The binder covers a patch of an actinomycete RNA-guided endonuclease of the InsQ/TnpB family, where helices bearing aromatic side chains meet a loop rich in lysine, arginine and glycine.

Target sequence: MQMRYRYRIDPTSAQKAVLARVFGCCRVVFNDALRVREEAHRAGVKLSDSEIQRRVITAAKTTEARAWLYEVPSVALVQSVNDSRRAWRNFFDSHTGKRKGRKVGRPRFKSRKDHRQSFRLTRNGFSVRPNGRLYLAKVGEVAVRWSRELPSEPSSVTIIREPDGHCYASFVVDVPPSPRACHEFCVSQR

Starting antibody Fv: VH: EVQLVESGGGLVQPGGSLRLSCAASGFDFDWSAMHWVRQAPGKGLEWVASIIIYFGYTSYADSVKGRFTISADTSKNTAYLQMNSLRAEDTAVYYCARVPLKYYDKNDDNNDDYLDYWGQGTLVTVSS VL: DIQMTQSPSSLSASVGDRVTITCRASQSIDENLAWYQQKPGKAPKLLIYSASRLASGVPSRFSGSRSGTDFTLTISSLQPEDFATYYCQQSWDGRVTFGQGTKVEIK

Co-folded model of the target and the binder:
Amino acid sequence: MQMRYRYRIDPTSAQKAVLARVFGCCRVVFNDALRVREEAHRAGVKLSDSEIQRRVITAAKTTEARAWLYEVPSVALVQSVNDSRRAWRNFFDSHTGKRKGRKVGRPRFKSRKDHRQSFRLTRNGFSVRPNGRLYLAKVGEVAVRWSRELPSEPSSVTIIREPDGHCYASFVVDVPPSPRACHEFCVSQR
Amino acid sequence: EVQLVESGGGLVQPGGSLRLSCAASGFDFDWSAMHWVRQAPGKGLEWVASIIIYFGYTSYADSVKGRFTISADTSKNTAYLQMNSLRAEDTAVYYCARVPLKYYDKNDDNNDDYLDYWGQGTLVTVSS
Amino acid sequence: DIQMTQSPSSLSASVGDRVTITCRASQSIDENLAWYQQKPGKAPKLLIYSASRLASGVPSRFSGSRSGTDFTLTISSLQPEDFATYYCQQSWDGRVTFGQGTKVEIK
């Protein structure tokens, strides 16, 4: 059973600048993946998820227009492509009857003016250090306001910047089912 | 201005074939679903078929499945209904109608399929 | 398959009357219901979508509401131009289903 635990983090001014670059790169890659998928579908061209990822990350990094993607963690870019794919699949499946229920609108391109920003790292992109700091690839060790110990080693972390400028880390962990843990976990999954 | 113009209706013998066209203008044809809805003389509306243009995804009413084929040509902004093995009960006015595939909007989260623009209809008569 | 049962099949009313037409879905369709007006010899025109939202250019005397699987179209003060047949429509299941229609005749 996967549960989410959210903690306030206190990046330095230098770390905030790097986080802003990661947010920007993930937005661009999300949009590029969406654009490639829409264009391929219009042209009747079948592209695999791996080929879309190769085009918007690996191949894009070798171009002058996107070389700056090397400056941010690759795992964050991969997760951004995955998010773009999921949004597209939700739209497609809800309209074709593959998924019953409310129709999901067409995914939007992300804007620089979006007030809430996030990116996700899997295990190869982060670690919780013995001293309690959160290491993020290419960002460094970030201070965390721990209110409770994580019940197990996290599988992923989402870094969030809220409109007020506060930053958070949301961890995903696998937890054995427990009646008492349900109350806390249900709240933290918001 | 949004316009949908049906054509291709006429008199046809039972067992015959006919192709209807729906020429579209004034909107993003690729980001739409097109529907055919028919109405027999003095009767109510009956949905016939739909195509989600961008996906190429088609759906049919049971009464026409296997006999009718809906298609679209995005280079001509035109949807088609190929009608084969026609029967007397297929006699109707055939309308084309549009559903726009809207962007997700937090303030207006209605993405339900509703037919906001209709053509004038084209009459198909199947009789000996 | 979702069936839409519309009632009454017809009604007569005077100008200024409040008119109510109902449509029942055979299962839950959330708010995925539209209402259409069709005048003789013309194509249908969208009036209401998402059960209660008024389409652009439609007079405010038209309104829609939902109670569970029961949906209602109301004309608060019938006008001479409201002589028409009215249809409900759902698309919750990826197919389109219309009600049988309600003919409104003005005395």
């Amino acid at each position: 059973m996967q549960m989410r635990y959210r903690y306030r983090i206190d990046p330095t001014s230098a770390q905030k600048a790097v986080l802003a670059r990661v947010f920007g790169c993930c937005r661009v890659v999300f949009n590029d993946a969406l654009r490639v998928r829409e264009e391929a579908h219009r042209a009747g061209v079948k592209l695999s998820d791996s080929e879309i990822q190769r085009r918007v990350i690996t191949a894009a990094k070798t171009t002058e227009a996107r070389a700056w993607l090397y400056e941010v963690p690759s795992v964050a870019l991969v997760q951004s492509v995955n998010d773009s794919r999921r949004a597209w699949r939700n739209f497609f499946d809800s309209h074709t009857g593959k998924r019953k229920g409310r129709k999901v609108g067409r995914p939007r391109f992300k804007s620089r003016k979006d007030h809430r920003q996030s990116f996700r790292l899997t295990r190869n992109g982060f670690s919780v250090r013995p001293n309690g700091r959160l290491y993020l690839a290419k960002v460094g060790e970030v201070a965390v306001r721990w209110s409770r110990e994580l019940p197990s080693e996290p599988s992923s972390v989402t870094i969030i910047r809220e409109p007020d400028g506060h930053c958070y880390a949301s961890f995903v962990v696998d937890v054995p089912p427990s009646p008492r843990a349900c109350h806390e976990f249900c709240v933290s999954q918001r | 201005e949004v316009q949908l113009v049906e054509s291709g209706g006429g008199l046809v013998q039972p067992g015959g074939s006919l192709r209807l066209s729906c020429a579209a203008s004034g909107f993003d044809f690729d980001w739409s679903a097109m529907h055919w809805v028919r109405q027999a003389p003095g009767k109510g509306l009956e949905w016939v078929a739909s195509i989600i243009i961008y996906f190429g995804y088609t759906s049919y009413a049971d009464s026409v499945k296997g006999r009718f084929t809906i298609s679209a040509d995005t280079s001509k902004n035109t949807a088609y209904l190929q009608m084969n093995s026609l029967r007397a009960e297929d006699t109707a006015v055939y309308y084309c109608a549009r559903v726009p595939l809207k962007y997700y909007d937090k303030n207006d989260d209605n993405n339900d399929d509703y037919l906001d623009y209709w053509g004038q209809g084209t009459l198909v008569t199947v009789s000996s | 398959d979702i069936q839409m049962t519309q009632s009454p099949s017809s009604l007569s009313a005077s100008v200024g009357d409040r008119v109510t037409i109902t449509c029942r879905a055979s299962q839950s369709i959330d708010e995925n219901l539209a209402w259409y007006q069709q005048k003789p010899g013309k194509a249908p025109k969208l009036l209401i979508y998402s059960a209660s939202r008024l389409a652009s250019g439609v007079p405010s005397r038209f309104s829609g509401s939902r109670s569970g699987t029961d949906f209602t179209l109301t004309i608060s003060s019938l006008q001479p131009e409201d002589f028409a047949t009215y249809y409900c429509q759902q698309s919750w299941d990826g197919r389109v289903t219309f009600g049988q229609g309600t003919k409104v005749e003005i005395k």

All structures and outcomes here come from comparing computed models, and none is measured. Numbering runs sequentially along each chain; binder residues carry VH or VL, and the rest are the target's.

At the start, VH W31, VH Y54 and VH F55 lie against the helices around W88. CDR-H3 follows the basic loop, pairing backbones with R106, while VH D109 and VL D30 form salt bridges with R102. Each trial edits the best design so far, the parent.

## Trial 1: VH 102, 103 and 112

Where VH takes K to N at position 102, Y to G at 103 and D to L at 112, predicted affinity falls steeply. In the parent, VH K102 pairs backbones with R106, VH Y103 hydrogen-bonds to R106 and rests against it and R108, and VH D112 grazes K103. The variant cannot be placed reliably. Glycine may both strip that packing and loosen the loop, though the edits are not separable.

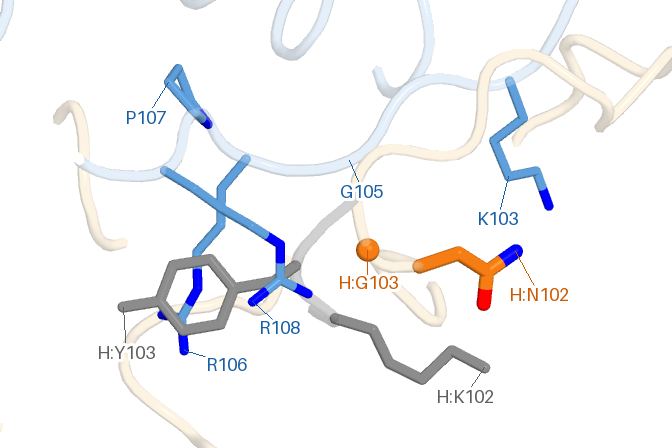
VH Y103G and K102N, with old side chains in gray and new in orange, beside target K103 and G105 to R108 in blue. Only one of the repeated predictions is pictured each time, with dashes for its possible hydrogen bonds; only those that persist from model to model count as bonds in the text.

## Trial 2: VH 30 and 111

With D to E at position 30 and N to I at 111 in VH, modelled binding deteriorates sharply. VH D30 forms a salt bridge with R42 in the parent, and VH N111 lies against K103 and V104. No dependable pose emerges, so the fault could lie with the longer acid, the hydrophobic isoleucine beside a charged loop, or both.

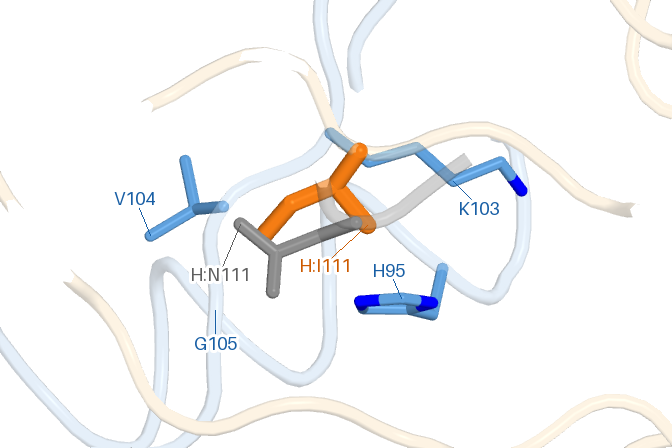
VH N111I with target H95, K103, V104 and G105.

## Trial 3: VH 103 and 106

The VH edits are Y to E at position 103 and K to E at 106, and the computed verdict is destabilizing for binding. VH E103 still lies along R106 and R108 but lacks the tyrosine's hydrogen bond, and VH E106 only brushes H115. Elsewhere, hydrogen bonds to E38, T96 and R108 give way as others form. Complementary charge alone seems insufficient here.

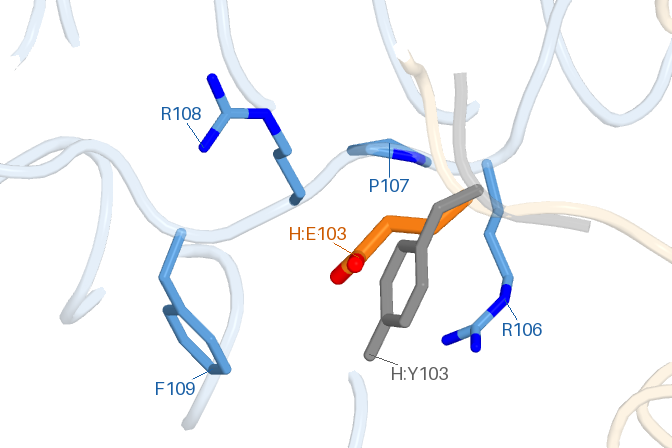
VH Y103E with target R106, P107, R108 and F109.

## Trial 4: VH 55 and 104

Changing F to V at position 55 and Y to F at 104 in VH renders the binder far less sticky in the prediction. The parent's VH F55 nestles among H41, W88, F91 and F92, whereas VH Y104 hydrogen-bonds through its backbone. The variant's placement is uncertain, but the likelier culprit is valine, probably too short to fill that aromatic site.

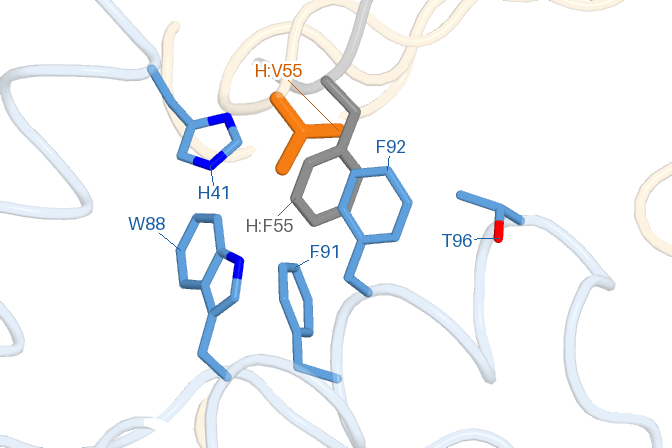
VH F55V with target H41, W88, F91, F92 and T96.

## Trial 5: VH 101 and VL 30

Where L to M at VH position 101 joins D to N at VL position 30, expected affinity drops heavily. VH L101 only skims F91, H95 and R106 in the parent, while VL D30 pairs with R102. A neutral amide cannot keep that salt bridge, but without a trustworthy pose, methionine remains a suspect too.

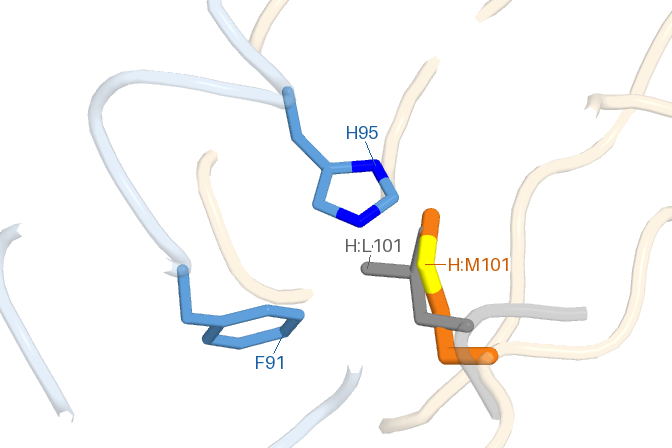
VH L101M with target F91 and H95.

## Trial 6: VH 55, 104 and 109

With F to L at position 55, Y to L at 104 and D to S at 109 in VH, predicted binding worsens greatly. The edits remove the ring facing W88, F91 and F92, alter the residue over G105, and take away a charge partner of R102. The model finds no convincing arrangement, and any of these could contribute.

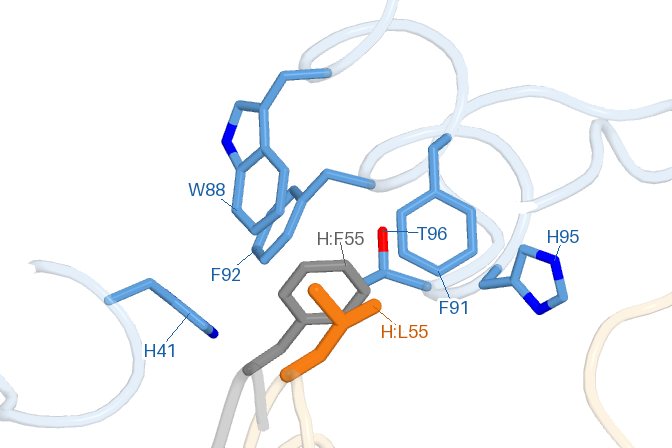
VH F55L with target H41, W88, F91, F92, H95 and T96.

## Trial 7: VH 31, 57 and 103

The VH edits W to N at position 31, Y to S at 57 and Y to Q at 103 are computed to be strongly destabilizing for binding. The parent's rings cover E38, W88, F91, T96, R106 and R108 between them. Smaller polar groups presumably surrender too much of that surface, although no reliable pose confirms it.

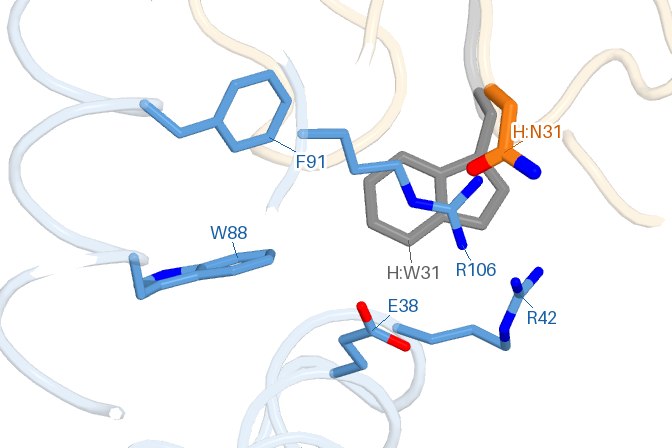
VH W31N, laid onto the parent's pose, with target E38, R42, W88, F91 and R106.

## Trial 8: VH 104 and 105, VL 32

Changing Y to A at position 104 and D to T at 105 in VH, with N to L at VL position 32, makes the modelled binder stickier. VH A104 keeps the tyrosine's contact with G105 and its backbone bonds to R106 and R108, so the ring appears dispensable. VH T105, like the aspartate, just grazes R108. VL L32 settles against G101, where asparagine has no steady contact.

Elsewhere, VH D113 gains a hydrogen bond to H95 and CDR-H2 adds packing on F92 and T96, while losing hydrogen bonds to E38 and T96. Added packing may explain the gain, but no single edit can claim it. All three are carried forward.

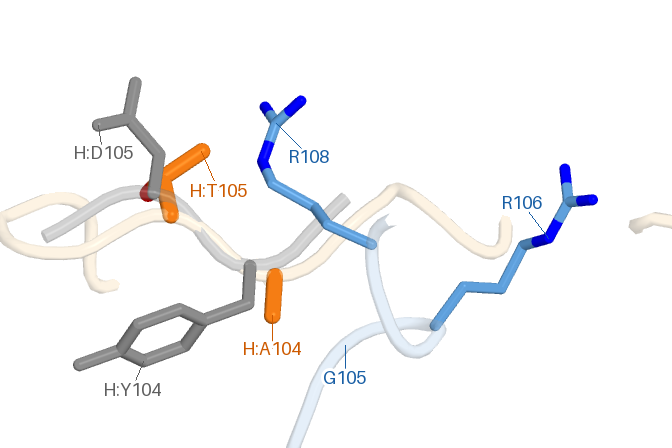
VH Y104A and D105T with target G105, R106 and R108.

## Trial 9: VH 103 and 104

Where VH takes Y to R at position 103 and A to S at 104, predicted affinity is about preserved. VH R103 retains packing on R106 and R108, reaches F109, bonds to the P107 backbone and forms a salt bridge with E38. Its charge sits close to R106, however, which may cancel those gains. VH S104 keeps the backbone pairing with R106. The parent stays.

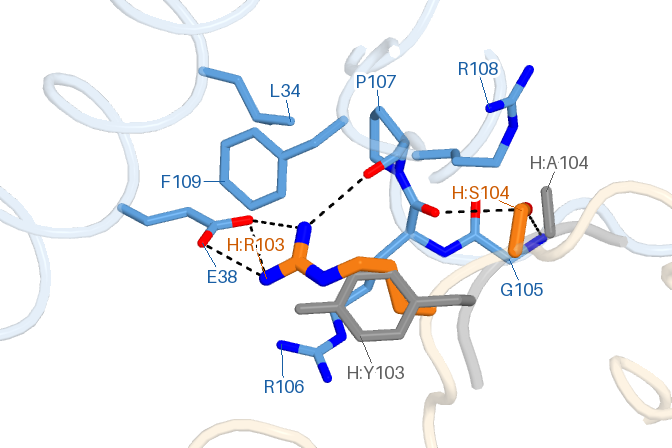
VH Y103R and A104S with target L34, E38 and G105 to F109.

## Trial 10: VH 31 and 101

With W to D at position 31 and L to M at 101 in VH, computed binding deteriorates severely. In the parent, VH W31 spans E38, W88, F91 and R106, and VH L101 now rests on F91 and H95. The variant has no credible placement. Aspartate might be repelled by E38, but the methionine also features in trial 5's loss.

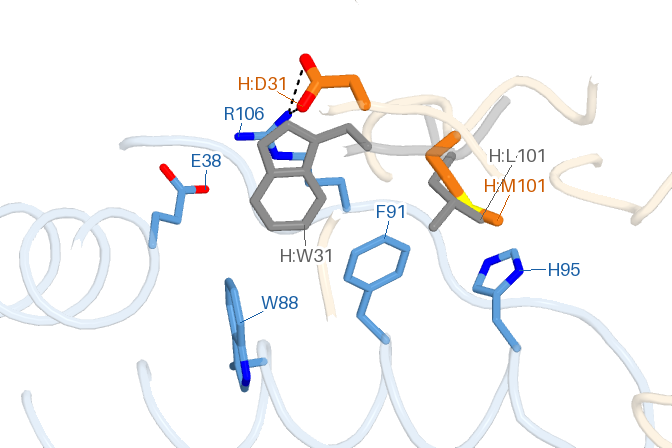
VH W31D and L101M with target E38, W88, F91, H95 and R106.

## Trial 11: VH 103 and 112

The VH edits are Y to F at position 103 and D to E at 112, and the predicted effect on binding is strongly destabilizing. The binder adopts another pose: VH F103 meets V18 and R21 instead of R106 and R108, and VH E112 brushes T12 instead of K103. Losing the hydroxyl available to R106 may help unseat it, though the longer acid could also matter.

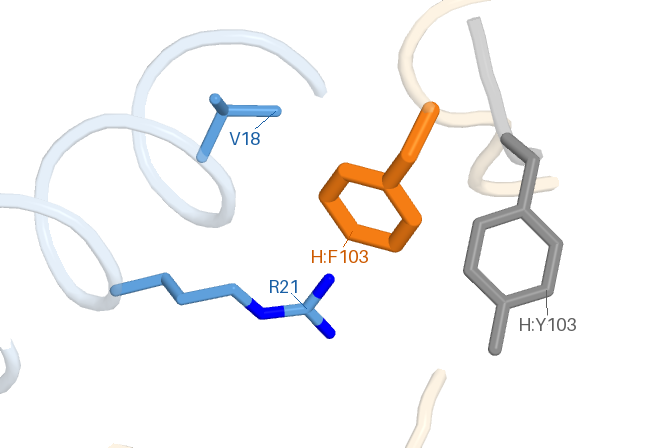
VH Y103F with target V18 and R21, the parent laid onto the new pose.

## Trial 12: VH 30, 57 and 104

Changing D to T at position 30, Y to I at 57 and A to T at 104 in VH leaves the binder much less sticky in the model. In this parent, VH D30 skims H41, VH Y57 covers F92 and T96, and VH A104 pairs with R106. Branched threonine might disturb that pairing, but the pose is too uncertain for contacts to explain the loss.

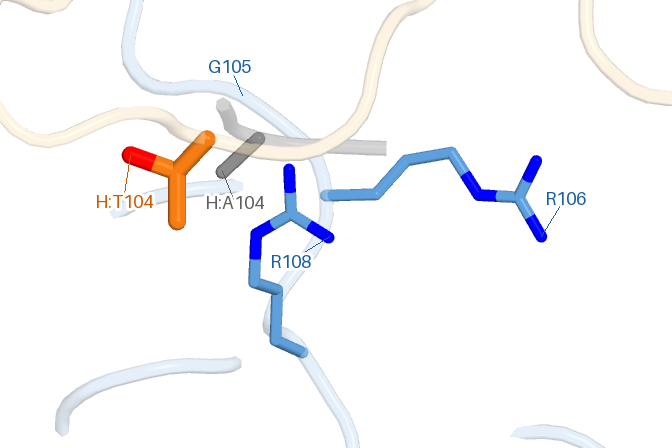
VH A104T with target G105, R106 and R108.

## Trial 13: VH 54 and 57

Where VH takes Y to I at position 54 and Y to H at 57, predicted affinity climbs. VH I54 gives up the tyrosine's hydrogen bonds to R37 and H41 and its contact with W88, lying instead against H41 and R42. VH H57 keeps T96 but leaves F92. These contacts do not readily explain the gain; perhaps smaller side chains seat more comfortably on the helices. Both edits enter the parent.

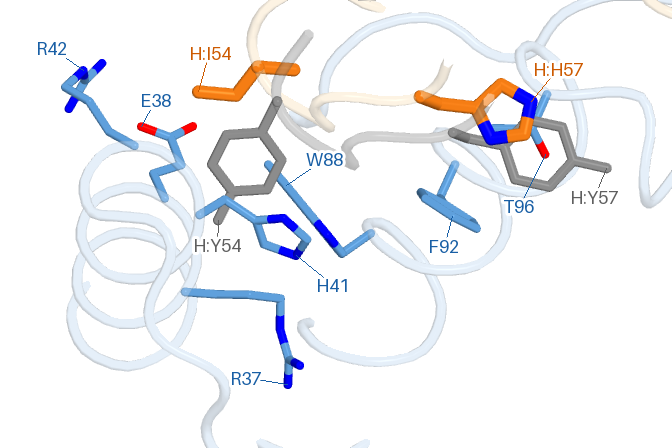
VH Y54I and Y57H with target R37, E38, H41, R42, W88, F92 and T96.

## Trial 14: VH 103, VL 92 and 94

With Y to D at VH position 103, plus W to E at position 92 and G to R at 94 in VL, modelled binding weakens greatly. VH D103 scarcely reaches the loop that tyrosine covers from R106 to R108. VL E92 loses the tryptophan's hold on K100, G101 and K103. VL R94 adds packing on H95 and K103 but puts like charges together. Lost packing and repulsion plausibly combine.

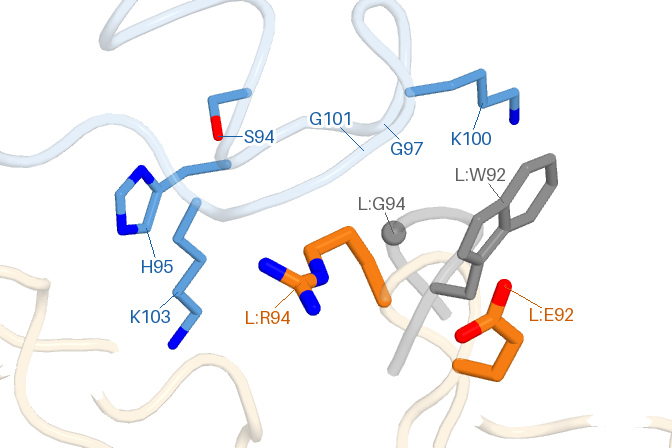
VL G94R and W92E with target H95, G97, K100, G101 and K103.

## Trial 15: VH 31, VL 31 and 91

The edits are W to Q at VH position 31, with E to S at position 31 and S to D at 91 in VL, and the computed verdict is roughly neutral for binding. VH Q31 loses the tryptophan's broad packing, and VL S31 loses a salt bridge with R102. VL D91 keeps its backbone bond to K103 and adds a salt bridge there, while VH D30 gains hydrogen bonds to H41 and R106. These gains may offset the losses. The parent is retained.

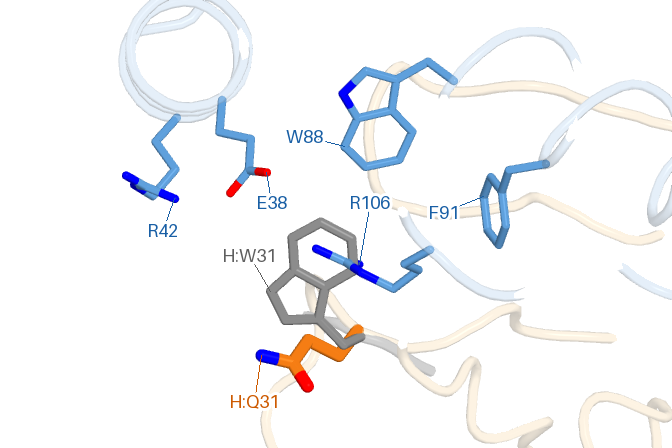
VH W31Q with target E38, R42, W88, F91 and R106.

## The resulting design

The best design is that of trial 13, predicted to bind far better than the start. It carries VH I54, VH H57, VH A104, VH T105 and VL L32.

Final sequence: VH: EVQLVESGGGLVQPGGSLRLSCAASGFDFDWSAMHWVRQAPGKGLEWVASIIIIFGHTSYADSVKGRFTISADTSKNTAYLQMNSLRAEDTAVYYCARVPLKYATKNDDNNDDYLDYWGQGTLVTVSS VL: DIQMTQSPSSLSASVGDRVTITCRASQSIDELLAWYQQKPGKAPKLLIYSASRLASGVPSRFSGSRSGTDFTLTISSLQPEDFATYYCQQSWDGRVTFGQGTKVEIK

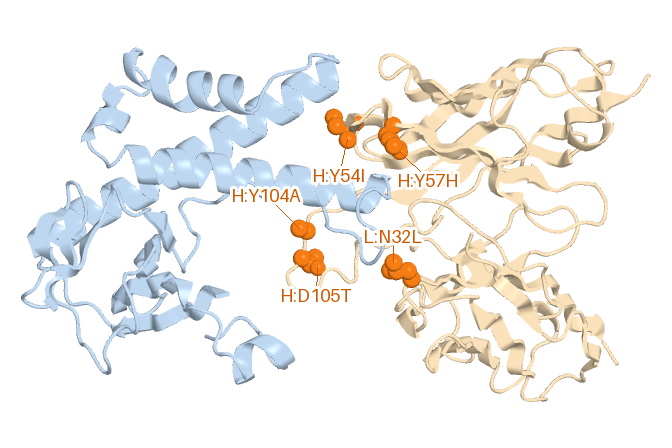
The whole final complex, with the target pale blue, the binder pale orange and side chains that differ from the start as orange spheres.

## What the target wants

On the helices, the predictions favor hydrophobic cover: an aromatic VH F55 against W88, F91 and F92, VH L101 against F91 and H95, and isoleucine with histidine over two tyrosines at VH 54 and 57. VH W31 packs broadly, although glutamine is tolerated alongside other edits.

Along the basic loop, they favor backbone pairing from VH 102 and 104 to R106, with alanine sufficient at VH 104. VH 103 seems to need a long side chain that both packs and hydrogen-bonds, such as tyrosine or arginine. VL L32 and VL W92 cover G101, and VL acids can pair with R102 or K103.

Since every edit comes in company, the cautions are inferences: avoid aliphatic replacements at VH 55, methionine at VH 101, positive charge beside K103, and trading the rings at VH 103 or VL 92 for acids simply because the loop is basic.